# Shaping a minibinder against ribosome-binding factor A

The starting design is a helical minibinder of 86 residues that lays its first and third helices against a helix near the C-terminus of its target, ribosome-binding factor A from Helicobacter. All structures are models, and every verdict on binding is computed rather than measured.

Target sequence: MNAHKERLESNLLELLQEALASLNDSELNSLSVTKVECSKGKHHAYVFVLSSDHKILSKLKKAEGLIRQFVLQASGWFKCPKLSFVSDNSLEKQLRLDAIFNEIAKGKDND

Starting design: SPMTRAEFLRRARALFRRLLDLLPNPEMNQREIEATVDQIMALFRARPGQKRLALRLYEMFEEEARKEELPPAVGRLIRFLRREAQ

Predicted complex (target, then binder):
């Protein structure tokens, strides 16, 4: 993995978390950004948020311009990648998975 | 030596957790998803007879496949789990 790309993703994650927190929308300003994955050319970034609510994702898409403007102003960069907001519901799925394995582990003499 | 039940469950849990971490961005993680699916299949083949676990995981991933399009590698995994559950 490219160490420069990883630093950019980490920096962008921090900036995006600040940008969301700065919004005057209570549904958006408390969202957690869990991961950022940039394209190879750094023109596009996938932003993973802790919400499975389609309304929230739609609001984020509509706010992309404001969010990118905040990032540029806060970072001093000459460009900010285009942002695609994606649901990170992997925590919910991890909990379901763990419940399955815990149930199976409690079974005696069962393969 | 043969893998114990506890070691099998520990390894299977870790692989499925890894798969779930990769799935939100399948385009970026395609190769890793394929490798993880292959490792899961190999693990089940190394300790056959895990019918209850295979059934529960089949049900979980089949439900997810009805909600959204999943990578072809996950489709292969779902079919494999169905066979293991029978």
């Amino acid at each position: 993995m490219n160490a420069h790309k990883e630093r950019l993703e980490s920096n962008l994650l921090e900036l995006l978390q600040e940008a969301l927190a700065s919004l005057n929308d209570s549904e958006l300003n408390s969202l957690s950004v869990t991961k950022v994955e940039c394209s190879k050319g750094k023109h596009h970034a996938y932003v993973f948020v802790l919400s499975s609510d389609h309304k929230i994702l739609s609001k984020l898409k509509k706010a992309e311009g404001l969010i990118r403007q905040f990032v540029l102003q806060a970072s001093g960069w000459f460009k900010c990648p285009k942002l695609s907001f994606v649901s990170d519901n992997s925590l919910e799925k991890q909990l379901r998975l763990d419940a399955i394995f815990n149930e199976i582990a409690k079974g005696k003499d069962n393969d | 030596s043969p893998m114990t039940r506890a070691e099998f469950l520990r390894r299977a849990r870790a692989l499925f957790r890894r798969l779930l971490d990769l799935l939100p961005n399948p385009e970026m993680n395609q190769r890793e998803i394929e490798a993880t699916v292959d490792q899961i299949m190999a693990l089940f083949r190394a300790r056959p007879g895990q019918k209850r676990l295979a059934l529960r995981l089949y049900e979980m991933f089949e439900e997810e496949a009805r909600k959204e399009e999943l990578p072809p590698a996950v489709g292969r995994l779902i079919r494999f789990l169905r066979r293991e559950a029978q």

The binder's Leu9, Ala12, Phe16, Leu53, Leu57 and Met60 pack against a hydrophobic stripe formed by the target's Leu97, Ile100, Phe101 and Ile104. Salt bridges flank the stripe, and the loop after binder helix 1 reaches the target's β-sheet.

## Helix 1 and the polar rim

The first variant combines L20A, P24L and R56H, and is predicted to bind about as well as the starting design. Ala20 gives up most of leucine's packing on the target's Lys93, Gln94 and Leu97, while His56 loses the salt bridge to its Glu103. Leu24 keeps proline's contact with the target's Phe48 and adds Ser90. These changes may offset one another, or each may matter little.

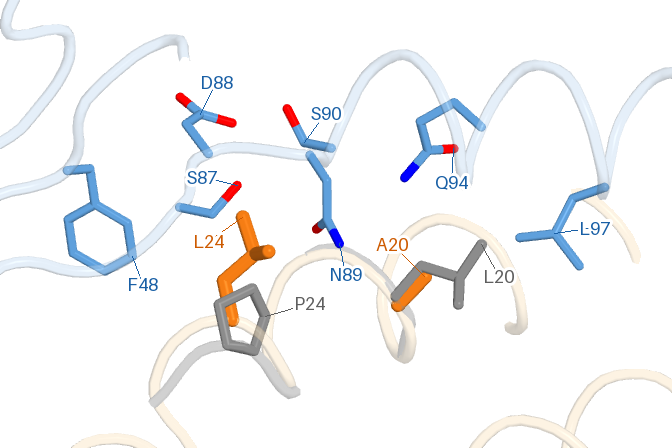
P24L and L20A near the target's Phe48, Ser90, Gln94 and Leu97, with old side chains gray, new ones orange and target residues blue. The close-ups each come from a single predicted structure, whose polar contacts are dashed; the text follows the consensus of the predictions, so the two can differ.

R17D leaves predicted binding essentially unchanged. Arg17 packs on the target's Gln94 and Leu97 and pairs with its Asp98, whereas aspartate only grazes Leu97. The binder's Arg13 also pairs with Asp98, which may make Arg17 dispensable.

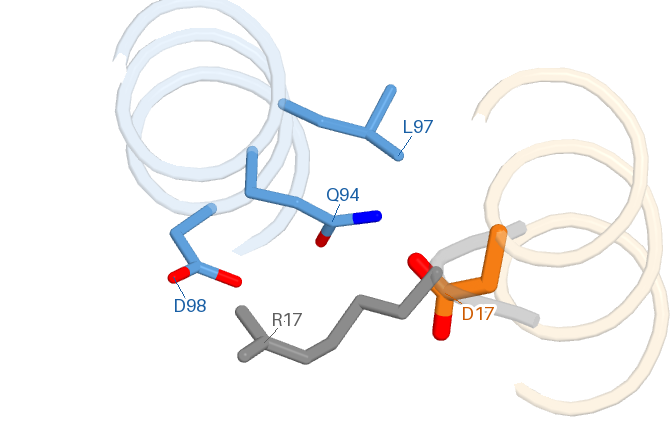
R17D beside the target's Gln94, Leu97 and Asp98.

With P24Q, the prediction is again level. Glutamine retains the packing on the target's Phe48 and reaches Ser90, while the binder's Asp21 trades a hydrogen bond to the target's Gln94 for a salt bridge to its Lys35.

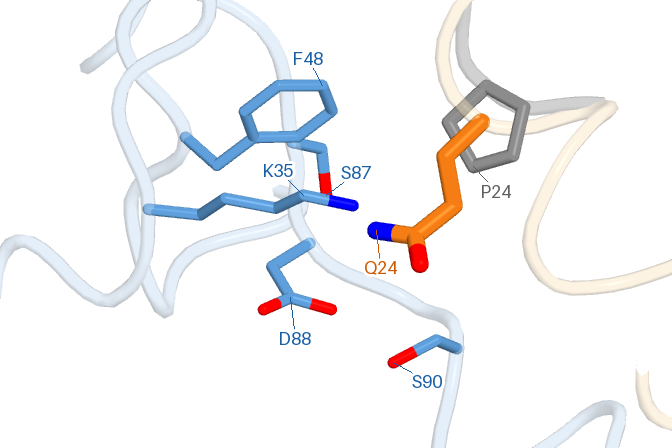
P24Q among the target's Lys35, Phe48 and Ser90.

Together, D21K, P24N and K51E make no clear difference to predicted binding. Lys21 loses the hydrogen bond to the target's Gln94, Asn24 still rests on its Phe48, and position 51 is hardly involved with either charge.

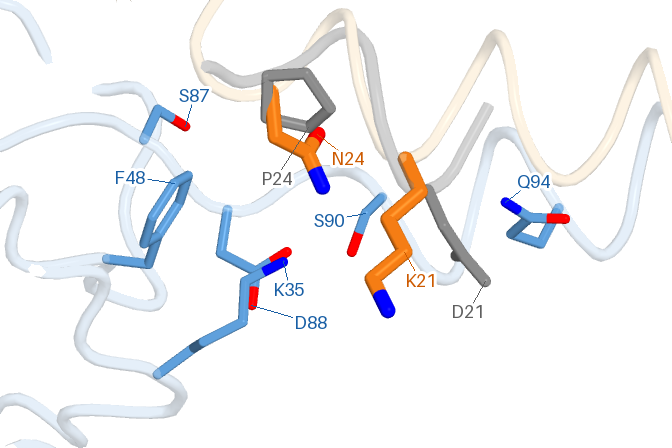
P24N and D21K near the target's Phe48, Ser90 and Gln94.

E68S also comes out even in the prediction. Serine drops the salt bridge to the target's Lys93, but exposed ion pairs often contribute little, and the binder's Glu64 already pairs with that lysine. The starting design remains the best design so far.

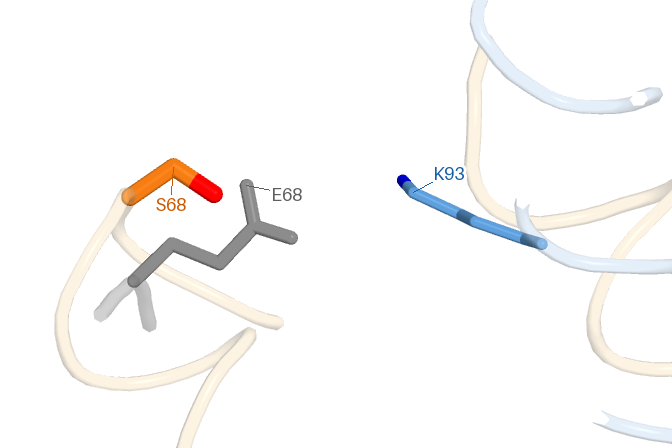
E68S beside the target's Lys93.

## The loop at the β-sheet

The combination of N25S, E27L and M28K is predicted to strengthen binding. Originally, Asn25 hydrogen-bonds to the target's Glu37, Glu27 hydrogen-bonds to its Tyr46, and Met28 scarcely makes contact. Now Leu27 packs across the target's Glu37, Cys38, Ser39 and Tyr46, and both Leu27 and Lys28 form backbone hydrogen bonds with Glu37. The binder's Ser25 and Pro24 bond to the target's Lys35, and its Pro26 settles on Tyr46.

A closer fit along the sheet probably explains the gain, though no single substitution can be credited. This variant becomes the best design so far.

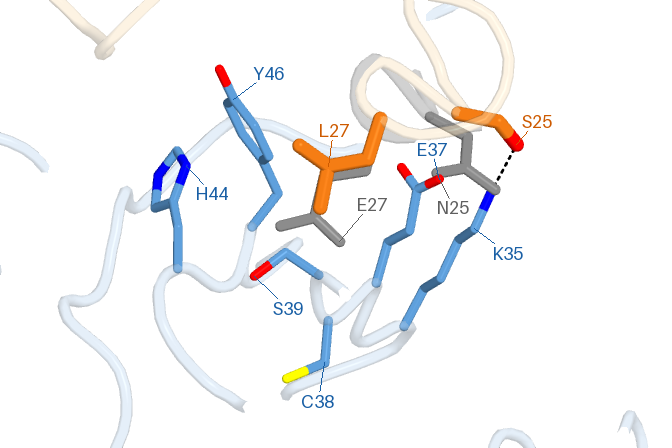
E27L and N25S against the target's Lys35, Glu37 and Tyr46, with the old binder laid onto the new pose.

Adding P26H, R47K and E64S is predicted to weaken binding. His26 leaves the target's Tyr46, and the neighboring Pro24 and Leu27 lose their backbone hydrogen bonds. Ser64 gives up glutamate's packing on the target's Lys93 and its salt bridge to Arg96, while position 47 has no lasting contact either way. The loop or position 64 could be responsible.

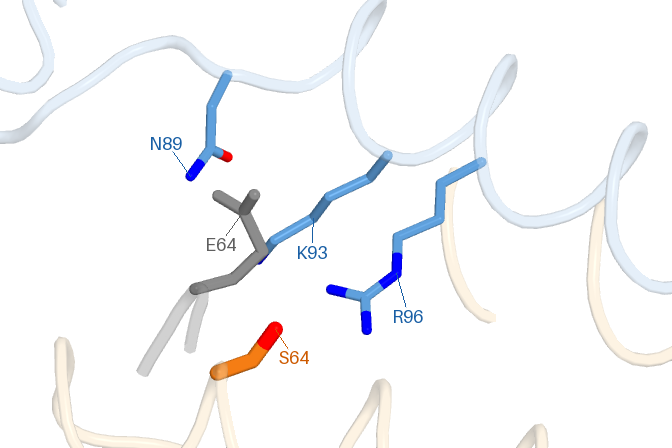
E64S near the target's Lys93 and Arg96.

A variant with P26K, R47N and P71Y comes out behind in the prediction. Lys26 still packs on the target's Tyr46 and gains a backbone hydrogen bond with Glu37, but binder residues 24, 25 and 28 lose their bonds to the sheet. Neither Asn47 nor Tyr71 engages the target. Proline restricts the backbone, so removing it at position 26 may disturb the loop even when the replacement makes contacts.

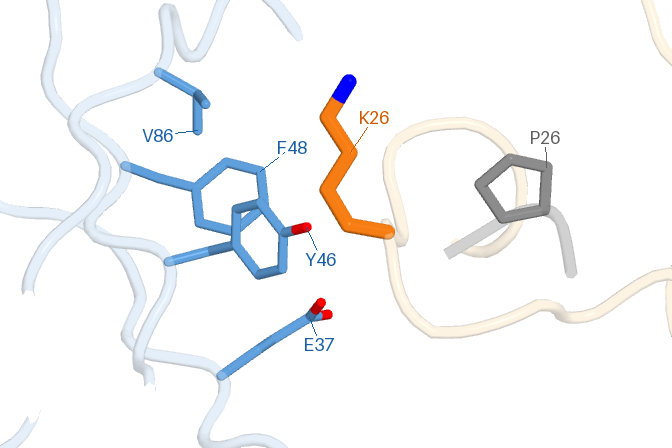
P26K near the target's Glu37, Tyr46 and Phe48, with the old binder laid onto the new pose.

## The hydrophobic stripe and the sheet edge

M60F is predicted to bind worse than the best design so far. Methionine lies across the target's Lys93, Arg96, Leu97 and Ile100. Phenylalanine loses Leu97, and the binder's Leu9 slips off the target's Phe101. A rigid ring seems to fit this space less well than a flexible chain.

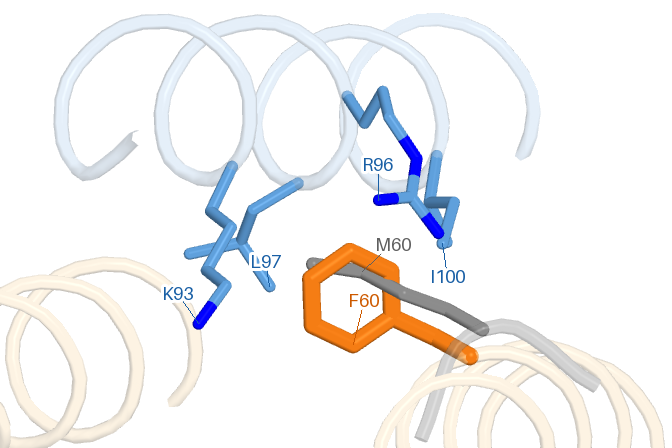
M60F against the target's Lys93, Arg96, Leu97 and Ile100.

Combining L9D, S25N and P26N weakens predicted binding. Leu9 covers the target's Phe101, Ile104 and Ala105, but aspartate, a poor match for a nonpolar surface, only brushes Phe101. The nearby Arg5 and Arg13 lose their links to the target's Ile104 and Asp98. In the loop, Asn25 bonds to the target's Glu37 instead of Lys35, and Asn26 leaves Tyr46. Either region could account for the loss.

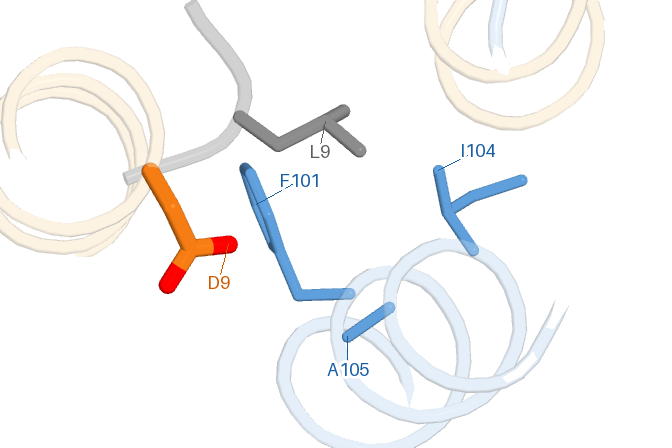
L9D facing the target's Phe101, Ile104 and Ala105.

K28E comes out ahead in the prediction and is carried forward. Glutamate keeps the backbone hydrogen bond with the target's Glu37, but brings a like charge close to it, which would normally be unfavorable. The contacts do not explain this gain.

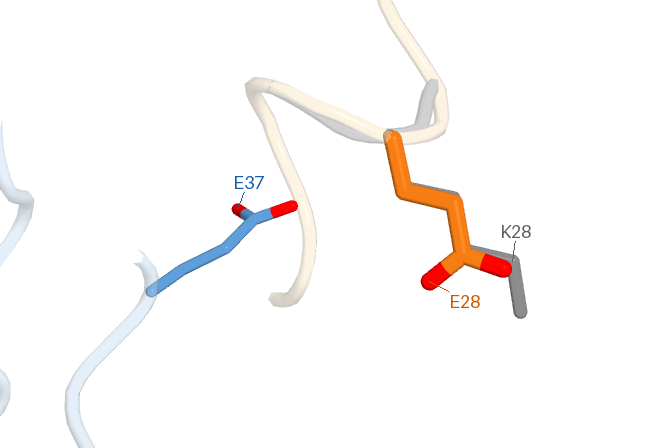
K28E beside the target's Glu37.

Tried again with Glu28 in place, M60F is once more predicted to bind worse. The ring misses the target's Leu97 as before, and the binder's Leu9 and Arg17 lose packing on Phe101 and Leu97, respectively. The repeat supports a poor fit at position 60.

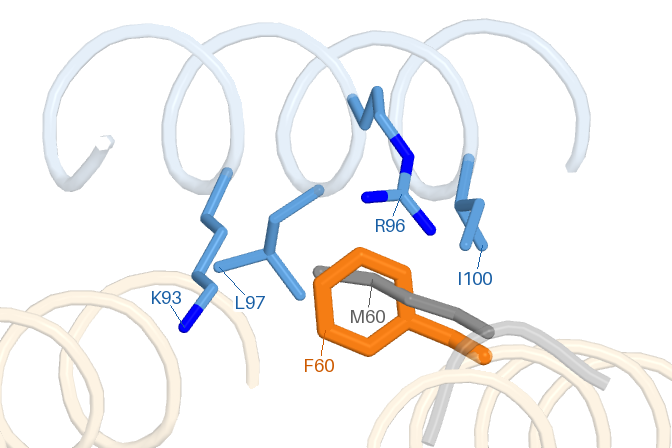
M60F beside the target's Arg96, Leu97 and Ile100.

P26A on its own is predicted to weaken binding. In the best design so far, proline packs on the target's Tyr46 and Phe48, while alanine makes only faint contact with Tyr46. The binder's Pro24 and Ser25 lose their bonds to the target's Lys35, and Leu27 loses its backbone bond with Glu37. This isolated substitution suggests that Pro26 both supplies packing and holds the loop in shape.

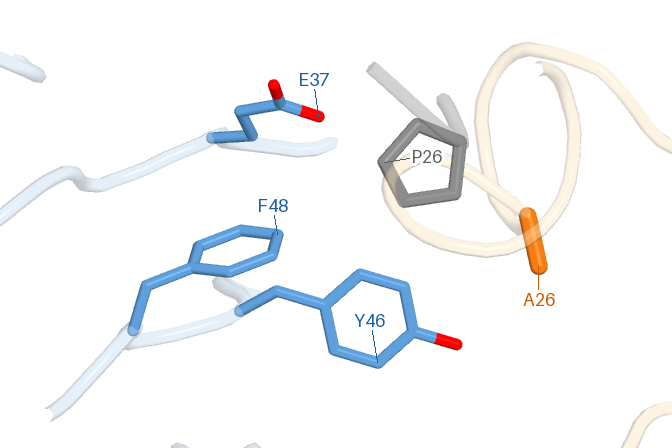
P26A near the target's Glu37, Tyr46 and Phe48.

## The end of helix 1 and neighboring contacts

L20E has little effect on predicted binding and is not kept. Glutamate still packs on the target's Lys93 but loses leucine's contacts with Gln94 and Leu97. As the earlier alanine variant hinted, position 20 seems not to need a large hydrophobic side chain.

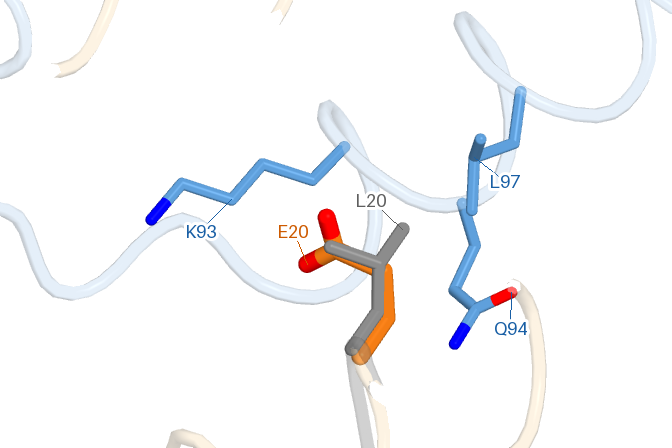
L20E beside the target's Lys93, Gln94 and Leu97.

P24Q, this time on the remodeled loop, is predicted to bind better and joins the best design so far. Glutamine preserves the backbone hydrogen bond with the target's Lys35 and adds packing on Ser90, although the binder's Pro26 leaves Phe48. The same substitution reached Ser90 in the starting design without benefit, so its value appears to depend on the surrounding loop.

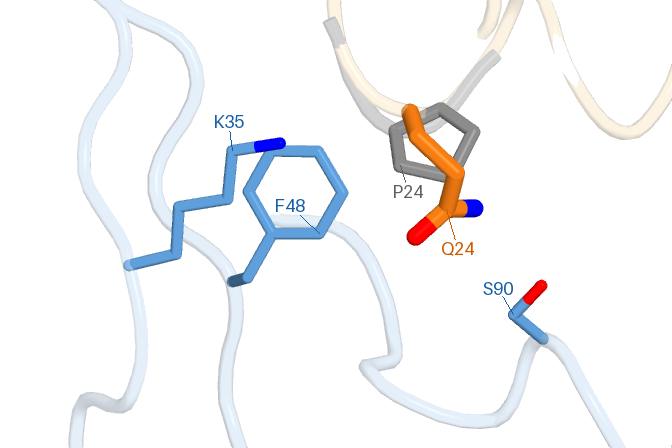
P24Q near the target's Lys35, Phe48 and Ser90.

R17Q, L27E and R56K together fall behind in the prediction. Gln17 turns the salt bridge with the target's Asp98 into a hydrogen bond, and Lys56 keeps arginine's contacts with Ile100 and Glu103. Glu27 retains most of leucine's contacts but hydrogen-bonds to the target's His44 instead of packing on it. Placing a carboxylate against the sheet near the target's Glu37 may be costly, though this variant does not isolate it.

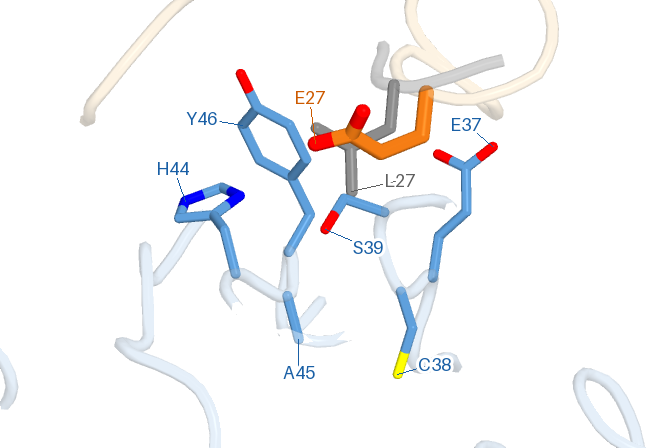
L27E against the target's Glu37, Ser39, His44 and Tyr46.

With R5Q, P26D and L57V, the binder is predicted to bind far worse, and its pose shifts. Gln5 loses arginine's hydrogen bond to the backbone of the target's Ile104 and rests on Lys108 instead. The shorter Val57 leaves the target's Phe101 and hardly reaches Ile100. Asp26 moves from the target's Tyr46 to Lys35 and Glu37, close to the like charge of Glu9, and the binder's Leu27 loses its hold on Glu37 and Cys38. Disturbing the stripe and the loop at once may explain the size of the drop.

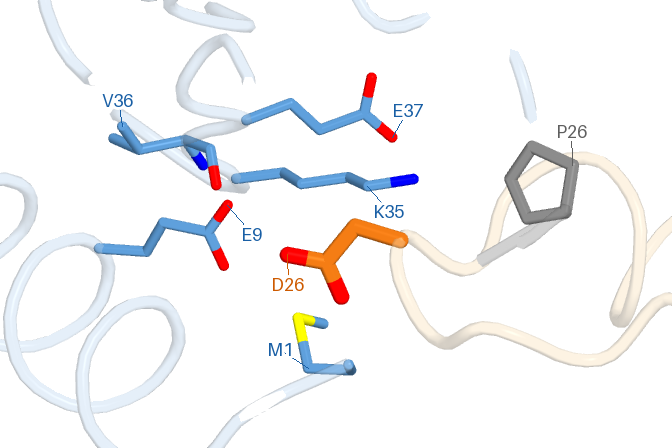
P26D near the target's Glu9, Lys35 and Glu37, with the old binder laid onto the new pose.

## What the predictions favor

The best design overall carries P24Q, N25S, E27L and M28E. It is predicted to bind far better than the starting design, with a confidently modeled interface.

Final design: SPMTRAEFLRRARALFRRLLDLLQSPLENQREIEATVDQIMALFRARPGQKRLALRLYEMFEEEARKEELPPAVGRLIRFLRREAQ

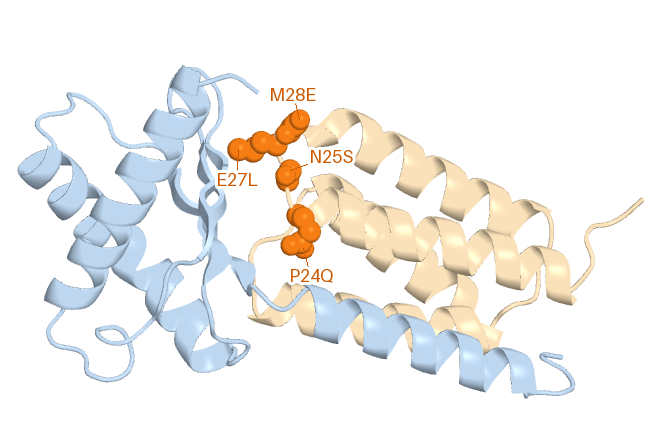
The final complex, with the target pale blue, the binder pale orange and side chains that differ from the start as orange spheres.

The predictions favor a binder that covers the target's Leu97, Ile100, Phe101 and Ile104 with well-fitted nonpolar side chains. Methionine is preferred to phenylalanine at binder position 60. Leu9 and Leu57 also look worth keeping, although they were replaced only alongside other residues. On the rim, positions 17, 20 and 68 each tolerated a substitution that removed contacts.

The predicted gains all come from binder residues 24 to 28, where the loop meets the target's Lys35, Glu37 and Tyr46. The favored arrangement has a rigid proline at 26 and a hydrophobic leucine at 27, with serine at 25, glutamate at 28 and, once that loop is in place, glutamine at 24. The models argue against replacing Pro26, disrupting the loop's backbone hydrogen bonds, or putting charged, shorter or bulkier side chains in place of those that cover the hydrophobic stripe.